Engineer: What is the target, and where does the binder sit on it?

Analyst: It is a biotin/lipoyl-binding protein from Clostridia, possibly a single domain of it. The site is an exposed strand and the loops around it.

Engineer: The target sequence is: MAKLLAPMEGKVVEVSVKDGDTVEVDDVVLVLEAMKMETPVFATDAGTIKNLKLSAGDTINEEDVICDVE

The starting design, an 84-residue minibinder, is: SARRRRRRLVLMLRPSSPPYRRLRRHMARRYGLAPDGELVIPIPGRPMEIVISPDGAMVWSERGPSAREIRAAHRALEALLEAA

This is the structural model for those sequences.
């Protein structure tokens, strides 16, 4: 089981996957916004998305856990 | 079959945003960038480049970016915005 961590602080603009979805390395999981710039956050591991509780509008910080990938 | 390596979008500044419009005006004045033109600015020492296009300013990477590379891309584009 791996954890996907936030690469920086920002506001979630879009969540691209849901609990139970399967992903491959480099699939987009969500999109952050900081300083008017949007950055996609990519899966670092292949597997099934678990414990994804973020929604558009939520704020996250660097190193926050976005979800598990098992 | 041969597969081409896809570039990854590291970050985007939307064309509707005030910072993008300021950057576009600056590039037009300093470098003669036409309204429909595109300017590509490599980021030294990194496998990334800034692309200023009519659709926005974007940073692309040749491979999936690390967290450090994402932060470096933000700093690079911020530096351009500060110069504008």
């Amino acid at each position: 089981m791996a954890k996907l961590l936030a690469p920086m602080e920002g506001k979630v603009v879009e969540v691209s996957v849901k609990d139970g979805d399967t992903v491959e390395v480099d699939d987009v999981v969500l999109v952050l916004e900081a300083m008017k710039m949007e950055t996609p956050v990519f899966a670092t591991d292949a597997g099934t998305i678990k414990n994804l509780k973020l929604s558009a509008g939520d704020t996250i910080n660097e190193e926050d856990v976005i979800c598990d990938v098992e | 079959s041969a597969r081409r390596r896809r570039r990854r979008l590291v970050l985007m500044l939307r064309p509707s945003s005030p910072p993008y419009r300021r950057l576009r005006r600056h590039m037009a004045r300093r470098y003669g960038l036409a309204p429909d033109g595109e300017l590509v600015i490599p980021i030294p020492g990194r496998p990334m480049e800034i692309v200023i296009s009519p659709d926005g300013a974007m940073v692309w990477s040749e491979r999936g970016p690390s967290a450090r590379e994402i932060r470096a891309a933000h700093r690079a584009l911020e530096a351009l915005l500060e110069a504008a």

How do they meet?

Analyst: Structures and binding outcomes here are all computed predictions, not measurements. The binder's first strand pairs with the target strand around E38, and its second helix lies over target P7, M8 and M37. Each step is compared with the working design, the best so far.

Engineer: The first step combines binder mutations L9D, R14M and L77E. What happens?

Analyst: The variant is predicted to bind worse. Binder L9 rests on target P40, R14 forms a salt bridge with target E38, and L77 covers target M37. The variant has no reliable pose. Charging two hydrophobic positions and removing a salt bridge could each cost something, but their effects cannot be separated.

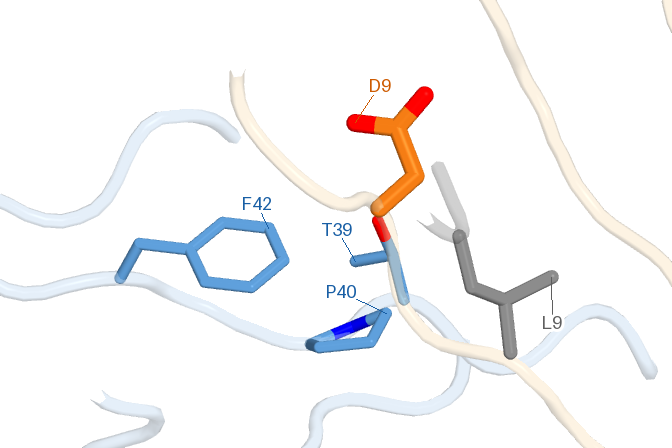
L9D laid onto the earlier pose, with the old side chain gray, the new one orange, and target T39, P40 and F42 blue. Only one of the repeated predictions is pictured each time, with dashes for its possible hydrogen bonds; only those that persist from model to model count as bonds in the text.

Engineer: What about L9R alone, in the first strand?

Analyst: That is expected to hurt. Leucine's contact with target P40 gives way to an uncertain placement of the binder. A proline ring offers a small nonpolar surface, which probably suits leucine better than a long, charged arginine.

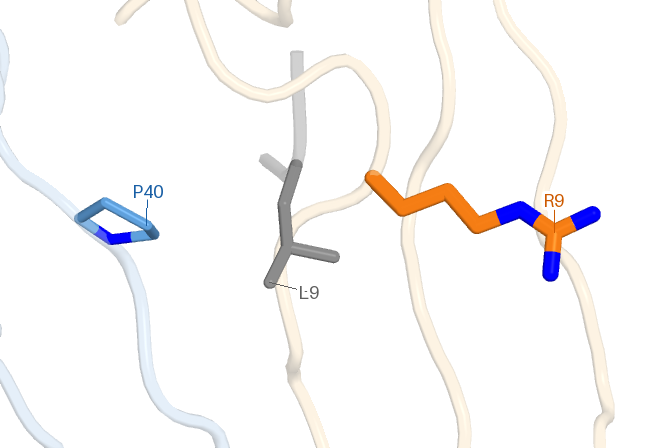
L9R laid onto the earlier pose, beside target P40.

Engineer: And A67W, in the second helix?

Analyst: A predicted loss. Alanine sits against target P7, and with tryptophan the binder cannot be placed confidently. There may be room for little more than a methyl group where the helix meets this loop.

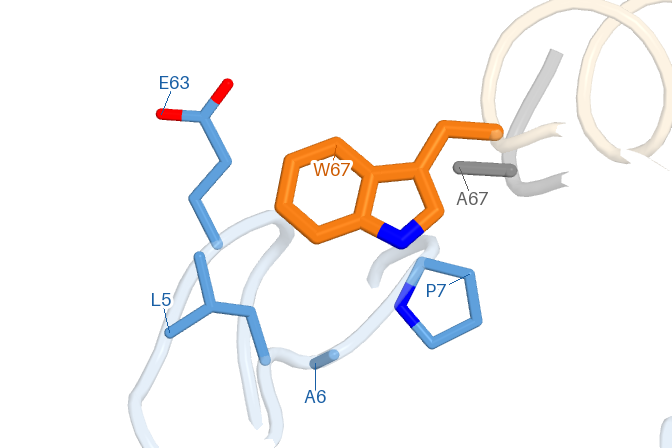
A67W with target L5, A6, P7 and E63.

Engineer: How does R14K fare, in the loop after the first strand?

Analyst: Predicted binding is about the same, so the working design keeps arginine. Lysine preserves the salt bridge to target E38, suggesting that either long, positive side chain can serve.

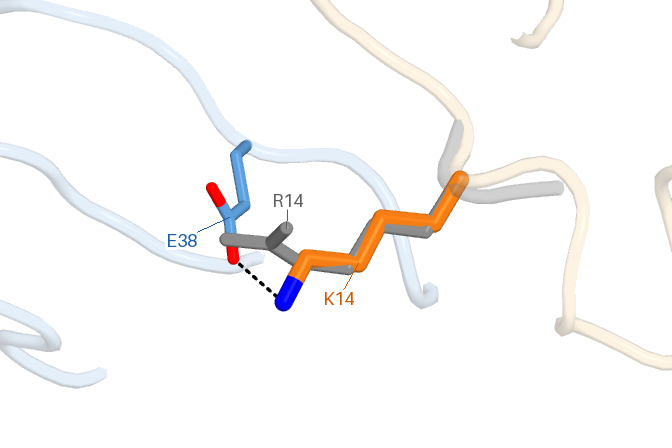
R14K beside target E38.

Engineer: What does L81N do?

Analyst: It is predicted to bind worse. Binder L81, late in the second helix, only grazes target M37, and the variant has no dependable pose. So little contact hardly explains the result; asparagine may instead weaken the helix or the binder's own packing.

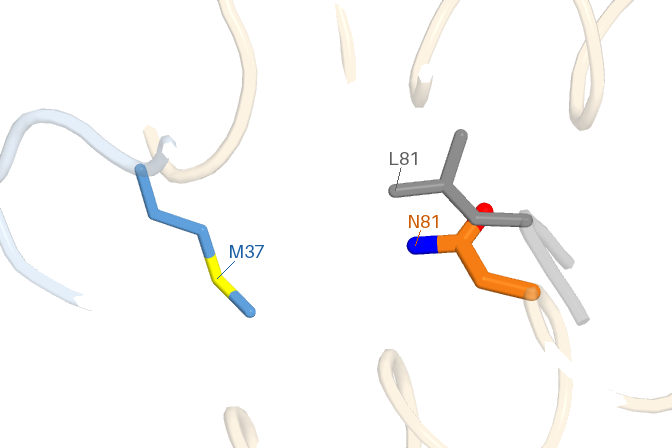
L81N near target M37.

Engineer: And R14G?

Analyst: This mutation is expected to hurt. Glycine has no side chain to reach target E38, and the complex becomes uncertain. Since lysine is tolerated, the missing charge is a likely cause, though a more flexible loop could contribute.

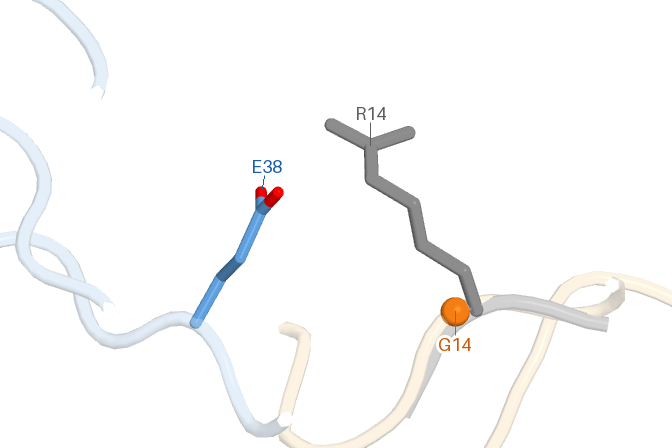
R14G laid onto the earlier pose, beside target E38.

Engineer: What about G64Q, in the loop before the second helix?

Analyst: A predicted gain, and it enters the working design. Glycine scarcely reaches target D26. Glutamine hydrogen-bonds to D26, lies against target F42 and bonds to the backbone of target A43. Its neutral amide can both donate and accept hydrogen bonds, which seems to suit this spot. Elsewhere, binder E78 picks up contact with target M35.

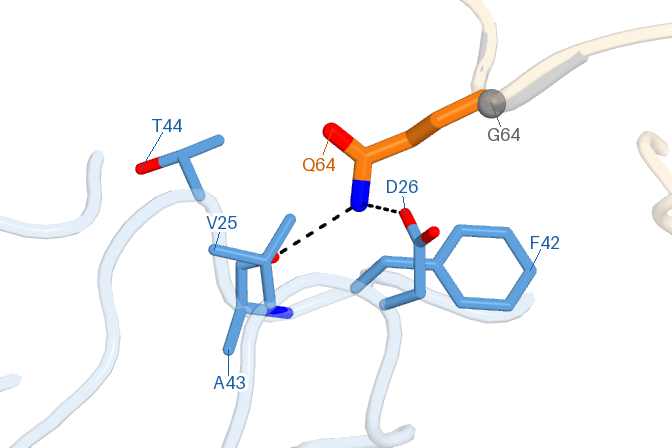
G64Q with target V25, D26, F42, A43 and T44.

Engineer: With Q64 in place, how does L77Y do?

Analyst: It is predicted to bind far worse. Leucine in the second helix meets target M37, while tyrosine leaves no trustworthy pose. The larger, rigid ring may not fit between the helix and that methionine.

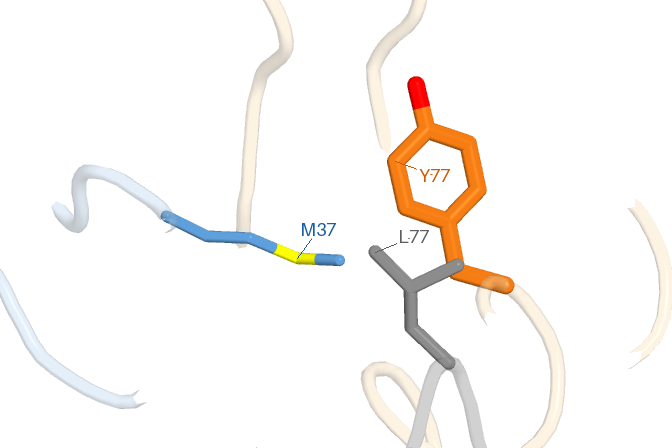
L77Y beside target M37.

Engineer: What happens with Q64E?

Analyst: A predicted loss. Glutamine's contacts with target D26, F42 and A43 give way to an unresolved arrangement. Glutamate has nearly the same shape, but it lacks the amide's hydrogen-bond donor and would bring negative charge next to D26, so chemistry probably matters as well as reach.

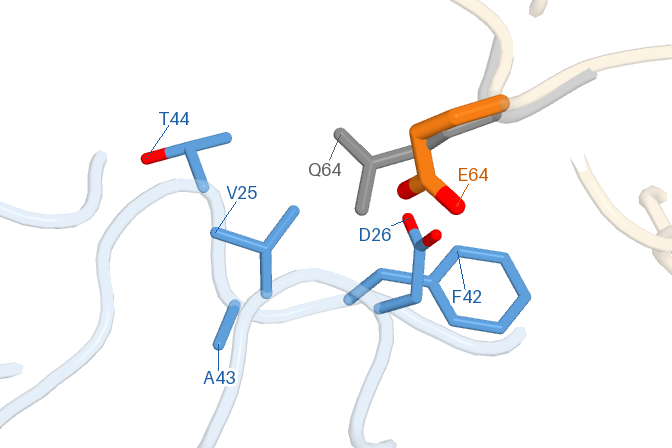
Q64E laid onto the earlier pose, near target D26, F42 and A43.

Engineer: And A67L?

Analyst: Leucine there is expected to hurt. Alanine's fit against target P7 is replaced by a pose too uncertain to interpret. As with tryptophan, extra bulk is a plausible reason.

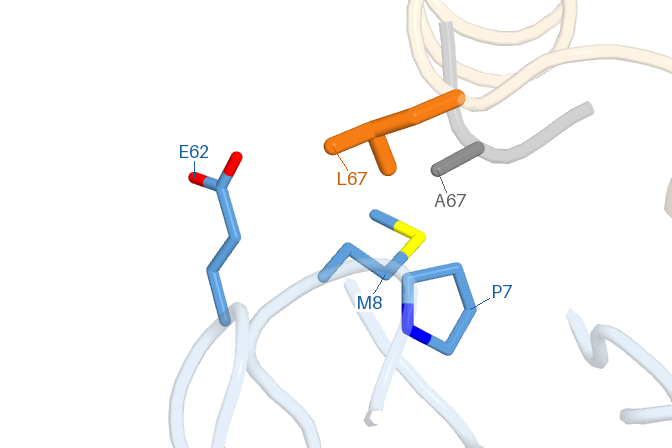
A67L with target P7, M8 and E62.

Engineer: This step combines L11F, A67K and L77Y. What is the result?

Analyst: A large predicted loss. Binder L11 and L77 both contact target M37, and A67 meets target P7; the variant cannot be placed reliably. L77Y alone already gives a large predicted loss, so this says little about either of the other mutations.

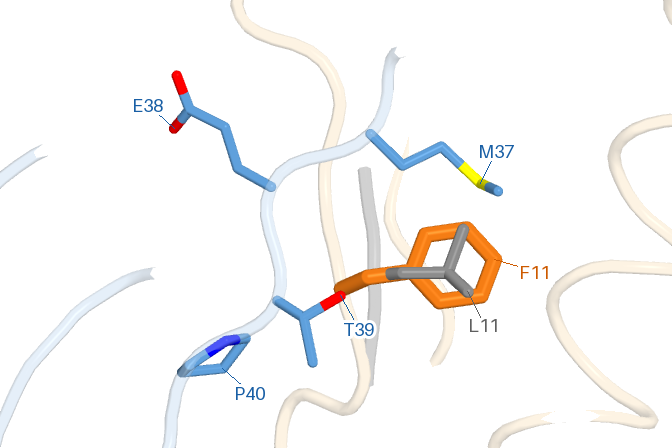
L11F with target M37, E38, T39 and P40.

Engineer: How about Q64P?

Analyst: It is predicted to bind worse. Proline only brushes target D26, giving up glutamine's hydrogen bonds and its contact with target F42. Binder E78 also comes away from target M35. Proline's ring apparently cannot substitute for a longer polar side chain.

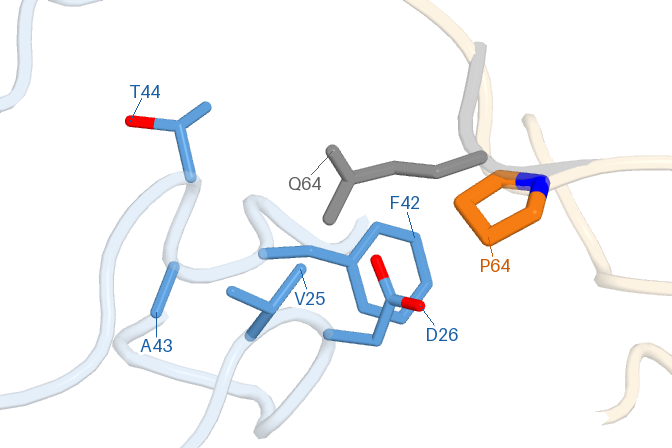
Q64P with target V25, D26, F42, A43 and T44.

Engineer: What does L77W do?

Analyst: It is expected to hurt badly. Leucine's packing against target M37 gives way to no credible pose. Together with tyrosine, this suggests that large aromatic rings fit poorly here, however much hydrophobic surface they offer.

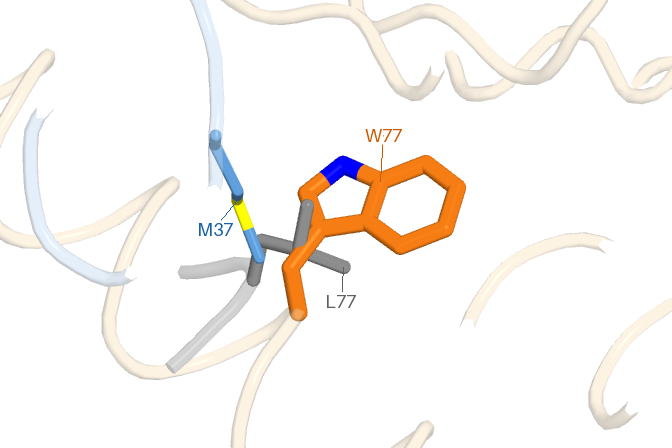
L77W beside target M37.

Engineer: And V10L, L13W and I70L together?

Analyst: The combination is predicted to bind far worse. In the working design's first strand, V10 lightly touches target E38, T39 and P40, and L13 lies against target K36. Binder I70, in the second helix, meets target P7 and T39. The variant's placement is uncertain. Changed size and branching may disturb this packing, but no single mutation can be blamed.

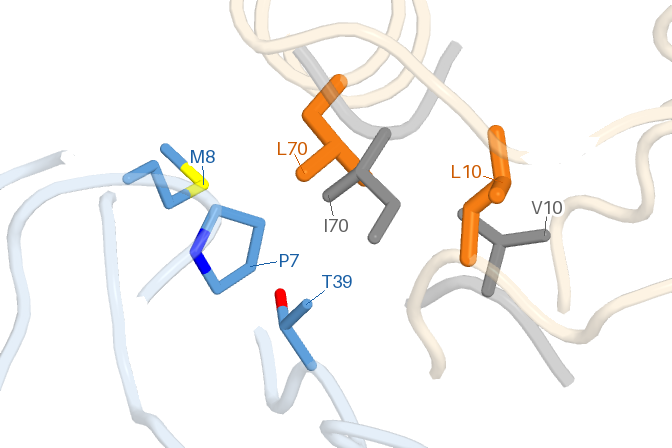
I70L and V10L with target P7, M8 and T39.

Engineer: What about R8Y, M12R and H74V together?

Analyst: A large predicted gain, and all three join Q64 in the working design. At binder position 8, tyrosine trades arginine's salt bridge with target D26 for a hydrogen bond, while still lying against D26 and F42. R12 keeps methionine's backbone hydrogen bond to target E38, a strand pairing that does not directly involve the side chain. In the helix, H74 contacts target M8, M35 and M37, whereas valine retains only M35, and binder E78 loses its packing on M35.

Tyrosine may suit a spot that is both aromatic and acidic, and valine may suit the nonpolar methionines. Still, the contacts do not explain the size of the gain, and no one mutation can take the credit.

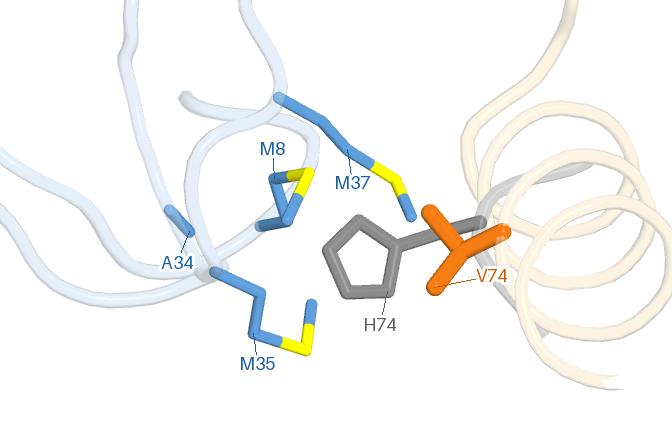
H74V with target M8, A34, M35 and M37.

Engineer: How does L9F fare on that design?

Analyst: It is expected to hurt a great deal. Phenylalanine rests on target P40 just as leucine does, so the contacts leave this unexplained. With the arginine result, it suggests that leucine's size and shape matter along with its nonpolar character.

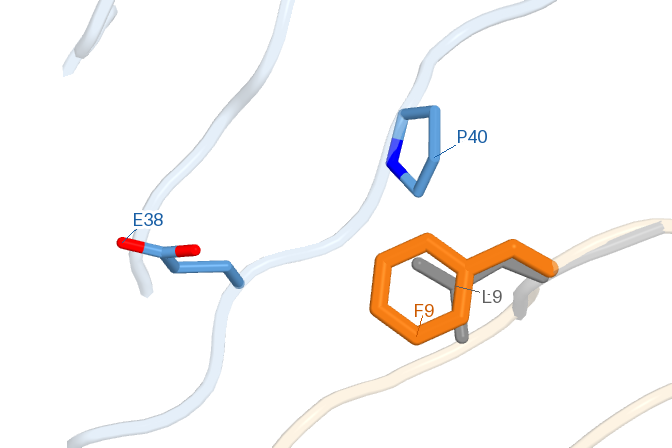
L9F with target E38 and P40.

Engineer: And Q64P in this new background?

Analyst: Here it is a large predicted loss. Again the contacts with target D26, F42 and A43 shrink to a faint touch on D26, and this time binder L13 also loses target K36. Glutamine appears to remain important with Y8 engaging the same patch.

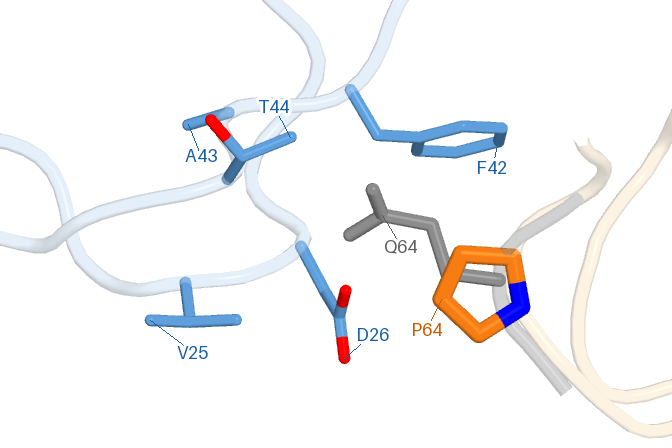
Q64P near target D26, F42 and A43.

Engineer: What happens with E78A, in the second helix?

Analyst: It is predicted to bind better, and the working design takes it. Glutamate only skims target M35 and M37, and alanine just skims M37. The larger changes lie elsewhere: binder L11 gains contact with target T39, while binder R71 recovers its starting hydrogen bond to the backbone of target P7 and lies against target E62. Binder V74 leaves target M35. Removing a charge beside the methionines, with a residue that favors helices, may let the binder settle differently.

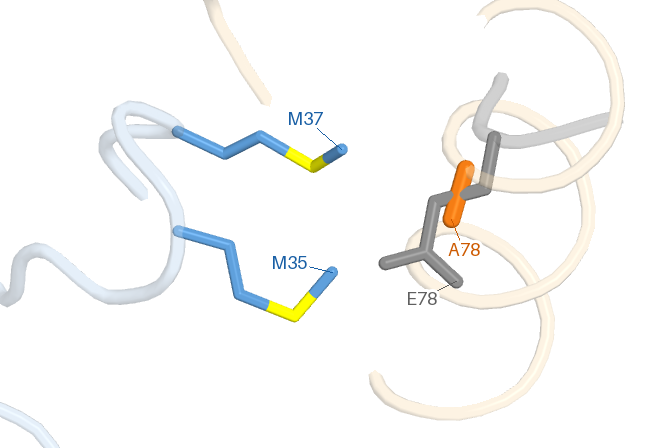
E78A with target M35 and M37.

Engineer: With A78 in place, what does A67L do?

Analyst: It is predicted to bind far worse. Leucine keeps alanine's contact with target P7 and adds target L5, so touching more of the target does not guarantee a gain. Every larger residue tried here comes with a predicted loss, which fits a helix that needs to lie close to the loop.

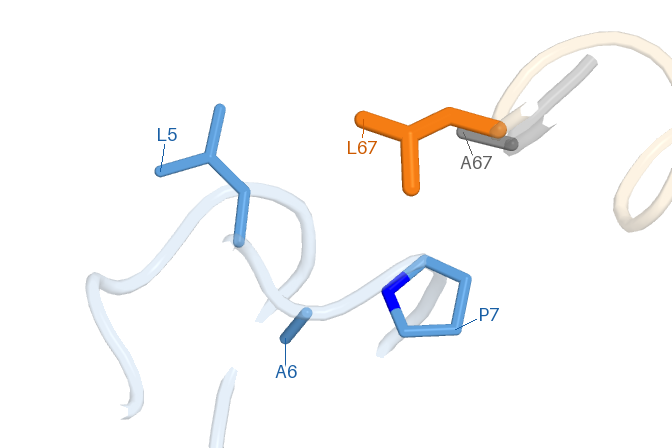
A67L with target L5, A6 and P7.

Engineer: Which design comes out best overall?

Analyst: The one carrying R8Y, M12R, G64Q, H74V and E78A. It is predicted to bind far better than the start, with a confidently modelled interface. Its sequence is: SARRRRRYLVLRLRPSSPPYRRLRRHMARRYGLAPDGELVIPIPGRPMEIVISPDGAMVWSERQPSAREIRAAVRALAALLEAA

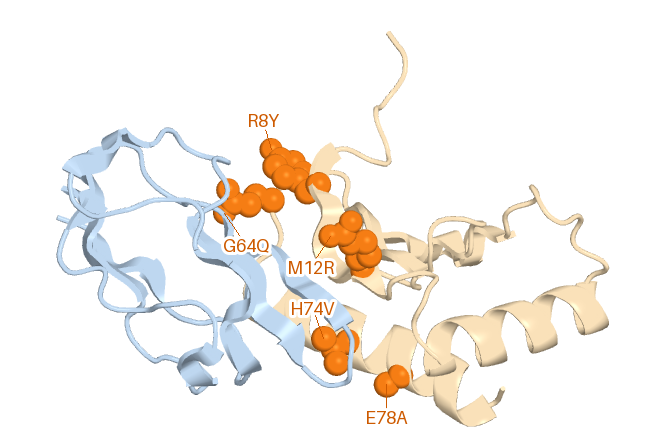
The whole final complex, with the target pale blue, the binder pale orange, and side chains that differ from the start as orange spheres.

Engineer: So what does this target want from a binder?

Analyst: The predictions favor a strand paired along the target's own, with binder V10 and R12 making backbone hydrogen bonds to target T39 and E38. Leucines provide the packing: L9 on target P40, L11 on M37 and T39, and L13 on K36. Binder position 14 favors a positive side chain, arginine or lysine, facing target E38.

At the target's D26 and F42 patch, they favor a neutral glutamine at binder position 64, which also reaches the backbone of target A43. Binder Y8 and P65 share that patch, although Y8, R12 and V74 are supported only as a set.

Along the second helix, the predictions favor compact nonpolar side chains: A67 and I70 against target P7, V74 against M8, and L77 against M37, with alanine at binder position 78 and leucine kept at 81. Binder R71 adds a salt bridge to target E62 and a bond to the P7 backbone.

The changes to avoid, as expected to hurt, are bulk at binder position 67, large aromatics at 77, arginine or phenylalanine at 9, glycine at 14, asparagine at 81, and glutamate or proline at 64.